Designing a minibinder against a Vibrio cytochrome c domain-containing protein

The binder covers a surface made of two patches on its target, a cytochrome c domain-containing protein from Vibrio. One is built from helices and nearby loops, with an arginine and a tyrosine among small side chains. The other is built from loops and a strand, and offers aromatic rings, proline and glutamate.

The target sequence is: MNSVKNLIVGVLFSLVSLTAQAETSPNVETGMQLFRTAGGYGCVACHGQFANGAGNVGGNIRGKTLNDIDDSLANEPTMQLLASTLSNGDRENLAAYLEALGRISLVEWTIEETATSSSVTIEADSPAQLVVFNKLFEPVELSLPQLTSEKTVQLNPYETKAIDWTPSKGVITLNYNQSHLTIDVK

The starting design is a helical minibinder of 70 residues: SEEAEEEIKRLLAELRFLMRSSKNPAETAEEVREIFEEILEIAKENGLRELYRDIRQFYTIFEAYVEALQ

This is the structural model for those sequences.
């Protein structure tokens, strides 16, 4: 690790003291705000902006319950650092948010230098979210007409974006260069 | 390069100072964004792939943080 990574970590610690705010009742919106702020950089720093964990130190936590959060804060060494900063109300709000995310079908697609071909199956007529990570050191432009009315979706290098849609039965094929993702909607 | 790394370190120190001294991150957010963009430009111009990735990820975390405060 180089001295620049140590400075990045030091900047992250500068925000830690601002996130210890209590909330008193379960609320999805408050849980989302806590997800982004708790412990400085919160759950986002380890679990990603969309709580899917891909490419991050922490794993996918979409759909986790209050019991899961309490167990992790009590028993996982990295998570134990947050235990004293998250009130019972905070944990209830986080659970509300994560449970709401768990009701959304998740499709993950990483665009990288080595061509990939993969497939996923999701439920028709239920909310879904495509989370795209550009792992290239160059910008990526995608055409996703089966998912969004936007003509193109732009990703800077190492940027992640999400596209929300409600898929109809059928097959969707996403392509970028020689990489392919097949979404089988049943 | 050594010159690019020194400039990036200076910019990171400025960034840390702004974030520590701000009582309302939303009020300093535009200054913070400008510094992020400058670091990203230098990293890209000098092929510093891993640094670029780390800064892009931190920038994303910062934007989520500021958005949550509004």
């Amino acid at each position: 690790m180089n001295s620049v990574k140590n400075l990045i970590v030091g900047v992250l610690f500068s925000l830690v003291s601002l996130t210890a705010q209590a909330e008193t009742s379960p609320n999805v919106e408050t849980g989302m705000q806590l997800f982004r702020t708790a412990g400085g950089y919160g759950c986002v720093a380890c679990h990603g902006q969309f709580a899917n964990g891909a490419g991050n130190v922490g794993g996918n936590i979409r759909g986790k319950t209050l019991n899961d959060i309490d167990d992790s804060l009590a028993n996982e060494p990295t998570m134990q650092l947050l235990a004293s900063t998250l009130s019972n109300g905070d944990r209830e709000n986080l659970a509300a948010y994560l449970e709401a995310l768990g009701r959304i079908s998740l499709v993950e697609w990483t665009i990288e230098e080595t061509a990939t071909s993969s497939s996923v199956t999701i439920e028709a007529d239920s909310p879904a979210q495509l989370v795209v990570f550009n792992k290239l050191f160059e910008p990526v432009e995608l055409s996703l007409p089966q998912l969004t009315s936007e003509k193109t979706v732009q990703l800077n290098p190492y940027e992640t974006k999400a596209i929300d849609w409600t898929p109809s039965k059928g097959v969707i094929t996403l392509n970028y260069n020689q990489s392919h993702l097949t979404i089988d909607v049943k | 390069s050594e010159e690019a790394e020194e400039e990036i370190k200076r910019l990171l120190a400025e960034l840390r100072f702004l974030m520590r001294s701000s009582k309302n991150p939303a009020e300093t957010a535009e200054e913070v964004r400008e510094i992020f963009e400058e670091i990203l430009e230098i990293a890209k111009e000098n092929g510093l792939r891993e640094l670029y990735r780390d800064i892009r990820q931190f920038y994303t975390i910062f934007e989520a943080y500021v958005e949550a405060l509004q």

All structures and binding effects here are computed rather than measured, so they may be mistaken.

At the start, the binder's third helix spans both patches. Its R49, Y52, R53 and R56 gather around target Y158, while its residues from F58 to A68 reach target R36, T37, Y41, A45 and Q49. Each mutant is made from the best design so far and compared with it.

What does E50D do in the third helix? Predicted binding is about the same. Neither glutamate nor the shorter aspartate keeps contact with the target, and the charge is preserved, so the interface probably has little to respond to. The starting design is kept.

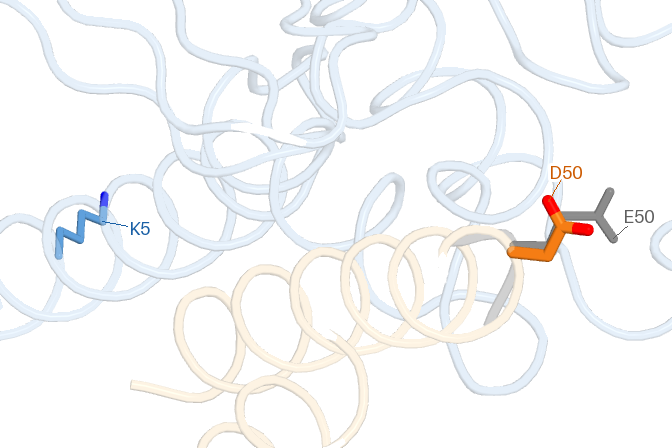
E50D is shown with target K5, with the old side chain in gray, the new one in orange and target residues in blue. The close-ups each come from a single predicted structure, whose polar contacts are dashed; the description keeps to bonds found in a majority of the models.

How does R16I/T60N fare? This mutant is predicted to bind more weakly and is set aside. Binder position 16, in the first helix, engages the target in neither form. In the third helix, T60 rests against target Q49, whereas N60 only grazes target Y158, E159 and T160. Losing the threonine's packing may be the cost, though neither mutation is tested alone.

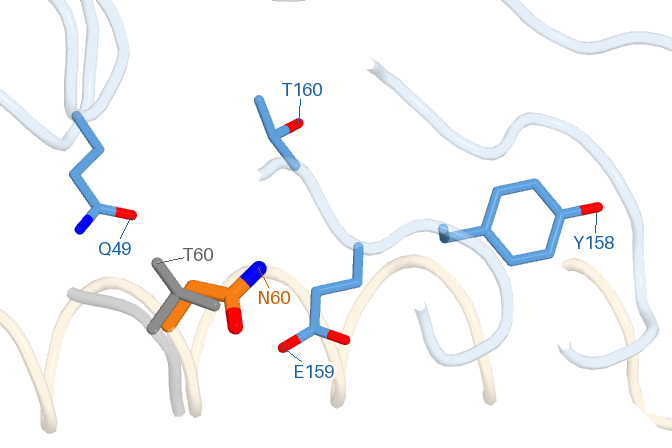
T60N is shown with target Q49, Y158, E159 and T160.

What about R20A/I61V/A64F? Binding is predicted to be essentially unchanged, so the starting design stays. Binder position 20 is off the interface. The smaller V61 loosens the isoleucine's fit against target Y41 and A45, while the larger F64 keeps target R36 and also reaches Q49. Binder K44 and Y65 gain hydrogen bonds to the backbone of target F137 and T37, respectively, but binder R56, T60 and A68 lose their packing against target Y158, Q49 and R36. The gains and losses may cancel.

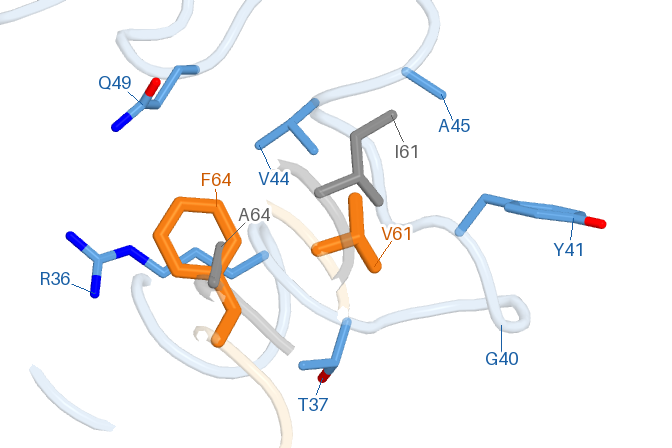
I61V and A64F are shown with target residues including R36, Y41, A45 and Q49.

What follows from K9E/Q57H? The mutant is predicted to bind more tightly, and both mutations are carried forward. Binder position 9 stays clear of the target. Q57 only brushes target G55, but H57 lies against target A45 and forms a hydrogen bond to its backbone. A ring that can both pack and hydrogen bond suits a small residue with an accessible backbone, which makes H57 the likelier cause, although this pair does not separate the two.

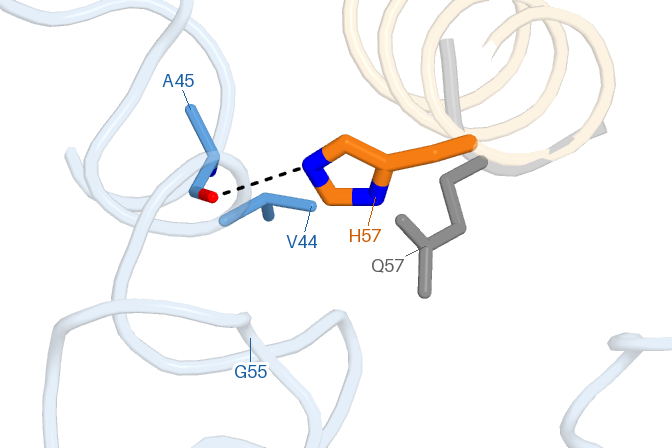
Q57H is shown with target V44, A45 and G55.

What happens with H57L? Weaker binding is predicted, and histidine stays. The leucine side chain cannot hydrogen bond to the backbone of target A45, and it does not keep the packing either. This single mutation supports the idea that the histidine supplies something that hydrophobic bulk does not.

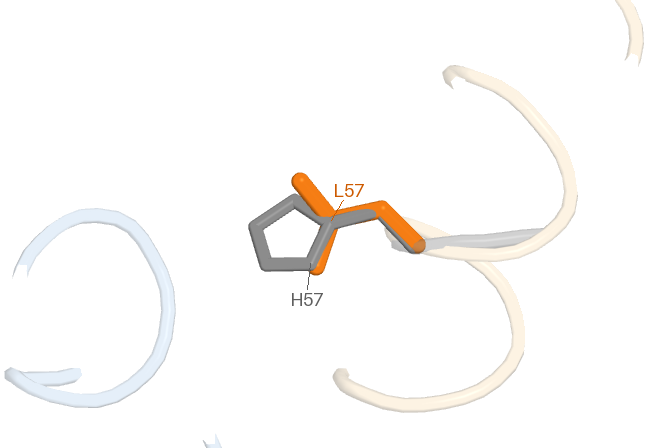
H57L is shown with the old binder laid onto the new pose, and no target residue is near enough to draw.

How does the design respond to R49M? It is predicted to bind much more weakly, so R49 is retained. The arginine forms a salt bridge with target E113, lies against F137 and Y158, and hydrogen bonds to Y158. With methionine, the binder cannot be placed reliably on the target. Methionine is long but uncharged, which suggests that the arginine's charged, hydrogen-bonding tip helps anchor the helix.

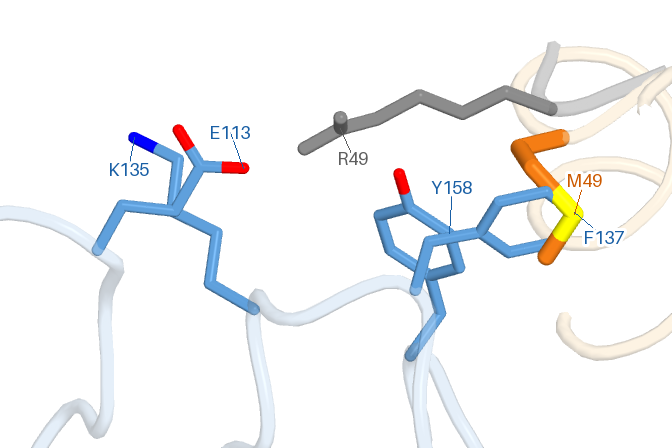
R49M is laid onto the earlier pose, with target E113, K135, F137 and Y158.

What is the effect of R56Q/A68R? Predicted binding is far weaker, and the pair is dropped. Beforehand, binder R56 meets target N156 and Y158, and binder A68 sits against target Q33 and R36. The mutant has no dependable placement from which to read contacts. An arginine at 68 could crowd and repel target R36, but the glutamine may also be responsible.

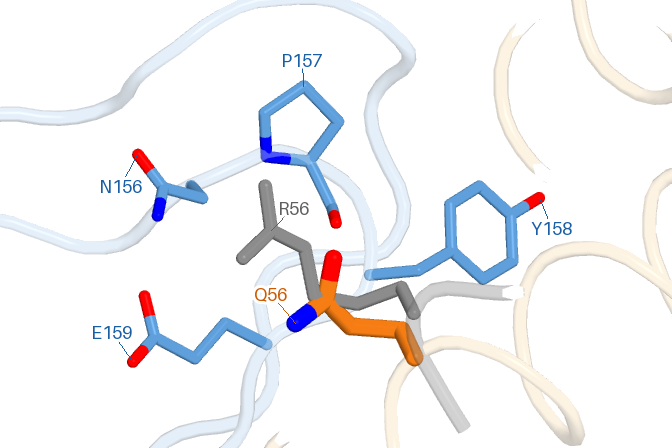
R56Q is shown with target N156, P157, Y158 and E159.

And Y52F/R56Y/Y65F? This mutant is predicted to bind much more weakly and is not kept. Binder Y52 normally nestles against target F137, P157 and Y158, R56 against N156 and Y158, and Y65 against T37. The mutations remove two hydroxyl groups and exchange a flexible, charged side chain for a bulky ring. The resulting binding arrangement is too uncertain to show which change matters.

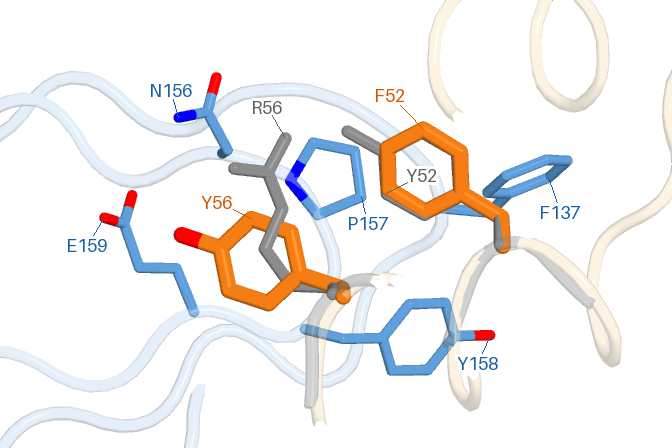
R56Y and Y52F are laid onto the earlier pose, with target F137, N156, P157, Y158 and E159.

What does Y52W do? The binder is predicted to bind more weakly, so tyrosine stays. The pose changes, and tryptophan finds no lasting replacement for the tyrosine's contacts with target F137, P157 and Y158. Its larger ring system may not fit the space among them.

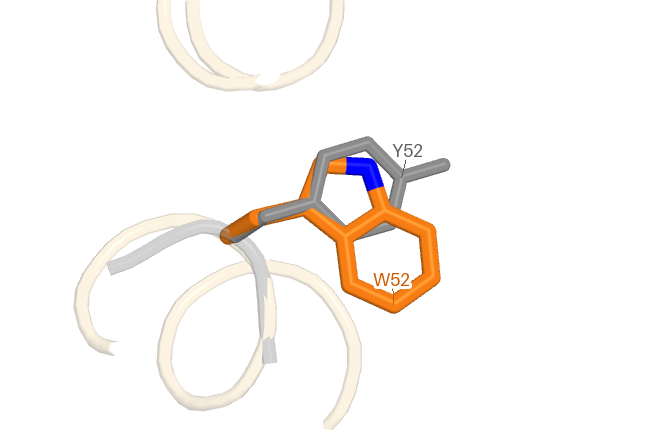
Y52W is shown with the old binder laid onto the new pose, and no target residue is near enough to draw.

How does L48R/E67V/A68S compare? The prediction is for weaker binding, and none of the three is kept. Binder position 48, in a loop, only skims target F137 either way. V67 loses the glutamate's salt bridge to target R36, and S68 trades the alanine's packing against target Q33 and R36 for glancing contact with Q33 and T37. Binder H57 also loses its packing against target A45. A looser hold around target R36 is a plausible cause.

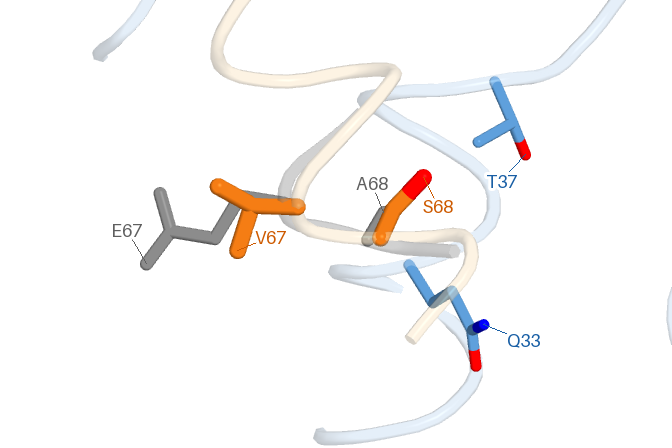
A68S and E67V are shown with target Q33 and T37, with the old binder laid onto the new pose.

What comes of M19R in the first helix? It is predicted to bind more tightly and becomes the best design so far. Methionine has no lasting partner on the target, whereas arginine lies against target Y41 and hydrogen bonds to it. Its length and polar tip appear to bring the first helix into the interface.

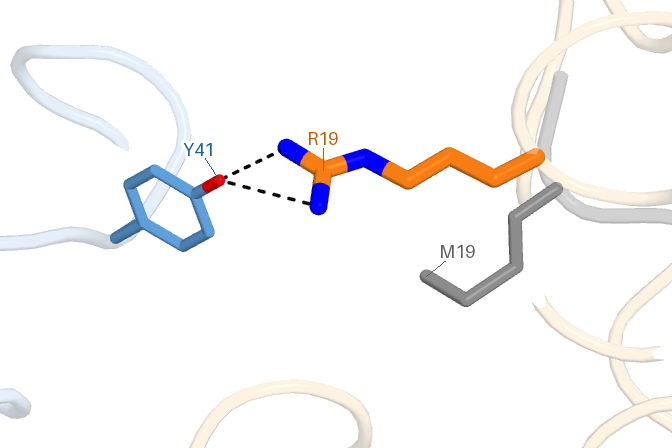
M19R is shown with target Y41.

Where does R53M/R56K lead? This pair is predicted to bind more weakly and is left behind. M53 still rests on target Y158, as the arginine does. K56 also keeps Y158, while exchanging target N156 for E159. So much contact survives that it does not clearly explain the result.

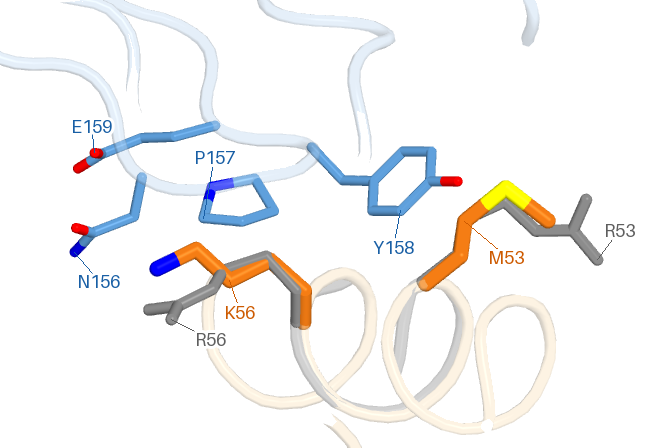
R56K and R53M are shown with target N156, P157, Y158 and E159.

What about R56S alone? Predicted binding weakens, and the mutation is not kept. Serine makes only light contact with target P157 and Y158, in place of the arginine's packing against N156 and Y158. It is probably too short to cover this surface. New contacts from binder R19 to target L15 and from binder Y65 to target V16 apparently do not compensate.

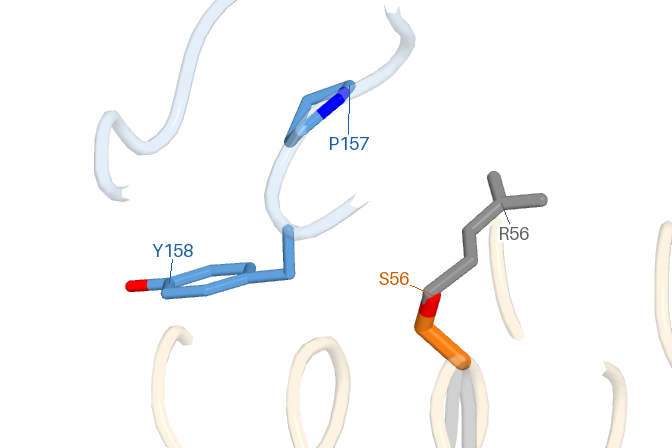
R56S is shown with target P157 and Y158, with the old binder laid onto the new pose.

How does R49Q/A68M turn out? Much weaker binding is predicted, with no trustworthy placement of the binder, and the pair is discarded. Neutral glutamine cannot reproduce the salt bridge from binder R49 to target E113, and methionine adds bulk where binder A68 meets target Q33 and R36. The result agrees with R49M, though the change at 68 may contribute.

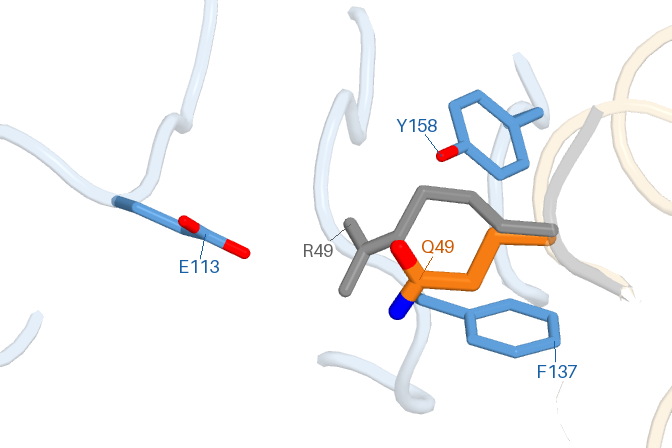
R49Q is laid onto the earlier pose, with target E113, F137 and Y158.

What happens with K44Y/R56M/I61V? The mutant is predicted to bind more tightly, and all three mutations are kept. In the second helix, K44 only grazes target F137 and P139, while Y44 settles against F137 and P157, natural partners for an aromatic ring. M56 keeps target Y158 and exchanges N156 for E159, and V61 retains target Y41 and A45. The pose shifts, with binder A64 gaining target V44 and binder A68 losing target Q33. The new aromatic packing is an appealing explanation, but no mutant isolates it.

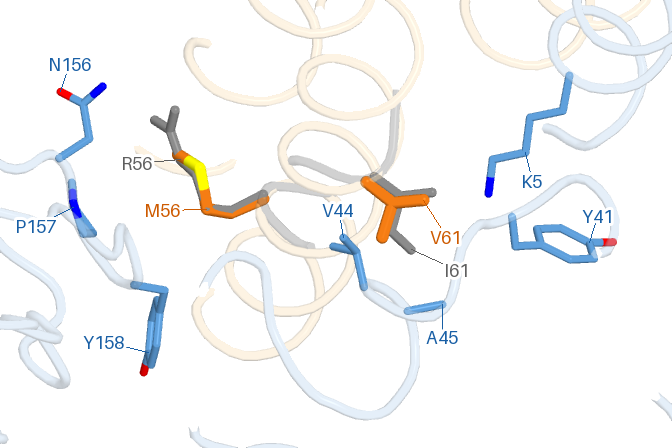
R56M and I61V are shown with target residues including Y41, A45, N156 and Y158, with the old binder laid onto the new pose.

This is the best design overall. It carries K9E/M19R/K44Y/R56M/Q57H/I61V, has a confidently modelled interface, and is predicted to bind much more tightly than the starting design.

Its sequence is: SEEAEEEIERLLAELRFLRRSSKNPAETAEEVREIFEEILEIAYENGLRELYRDIMHFYTVFEAYVEALQ

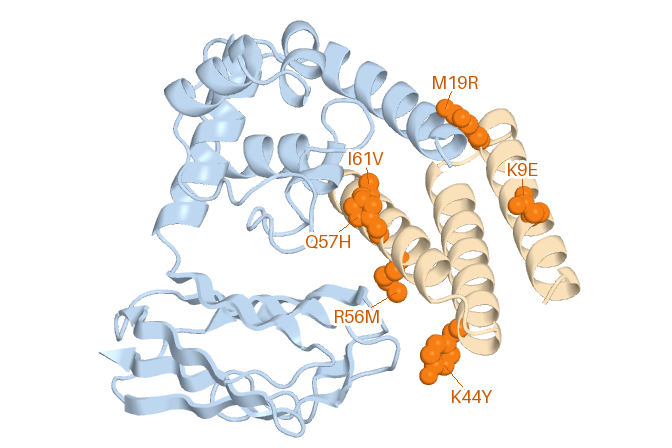
The final complex is shown with the target in pale blue, the binder in pale orange and the side chains that differ from the start as orange spheres.

Against this target, the predictions favor a helix that holds both patches. Around target E113, F137, P157 and Y158, they favor arginine at binder position 49 for its salt bridge and tyrosine at 52 for its fit, with R53 alongside. Tyrosine at 44 and methionine at 56 are favored as part of a combination. Position 56 seems to need reach, though length is no guarantee, since the combinations containing lysine, glutamine or tyrosine there are all predicted to bind more weakly.

On the other patch, the predictions favor histidine at binder position 57 for the backbone of target A45, isoleucine or valine at 61 against target Y41 and A45, and probably glutamate at 67 and alanine at 68 beside target R36. Arginine at binder position 19 is favored when introduced, although its contact with target Y41 is not a steady feature of the final model. They argue against removing the charge at binder position 49, and against tryptophan at 52, serine at 56 or leucine at 57. Bulk at 68 also looks risky, though it appears only alongside other mutations.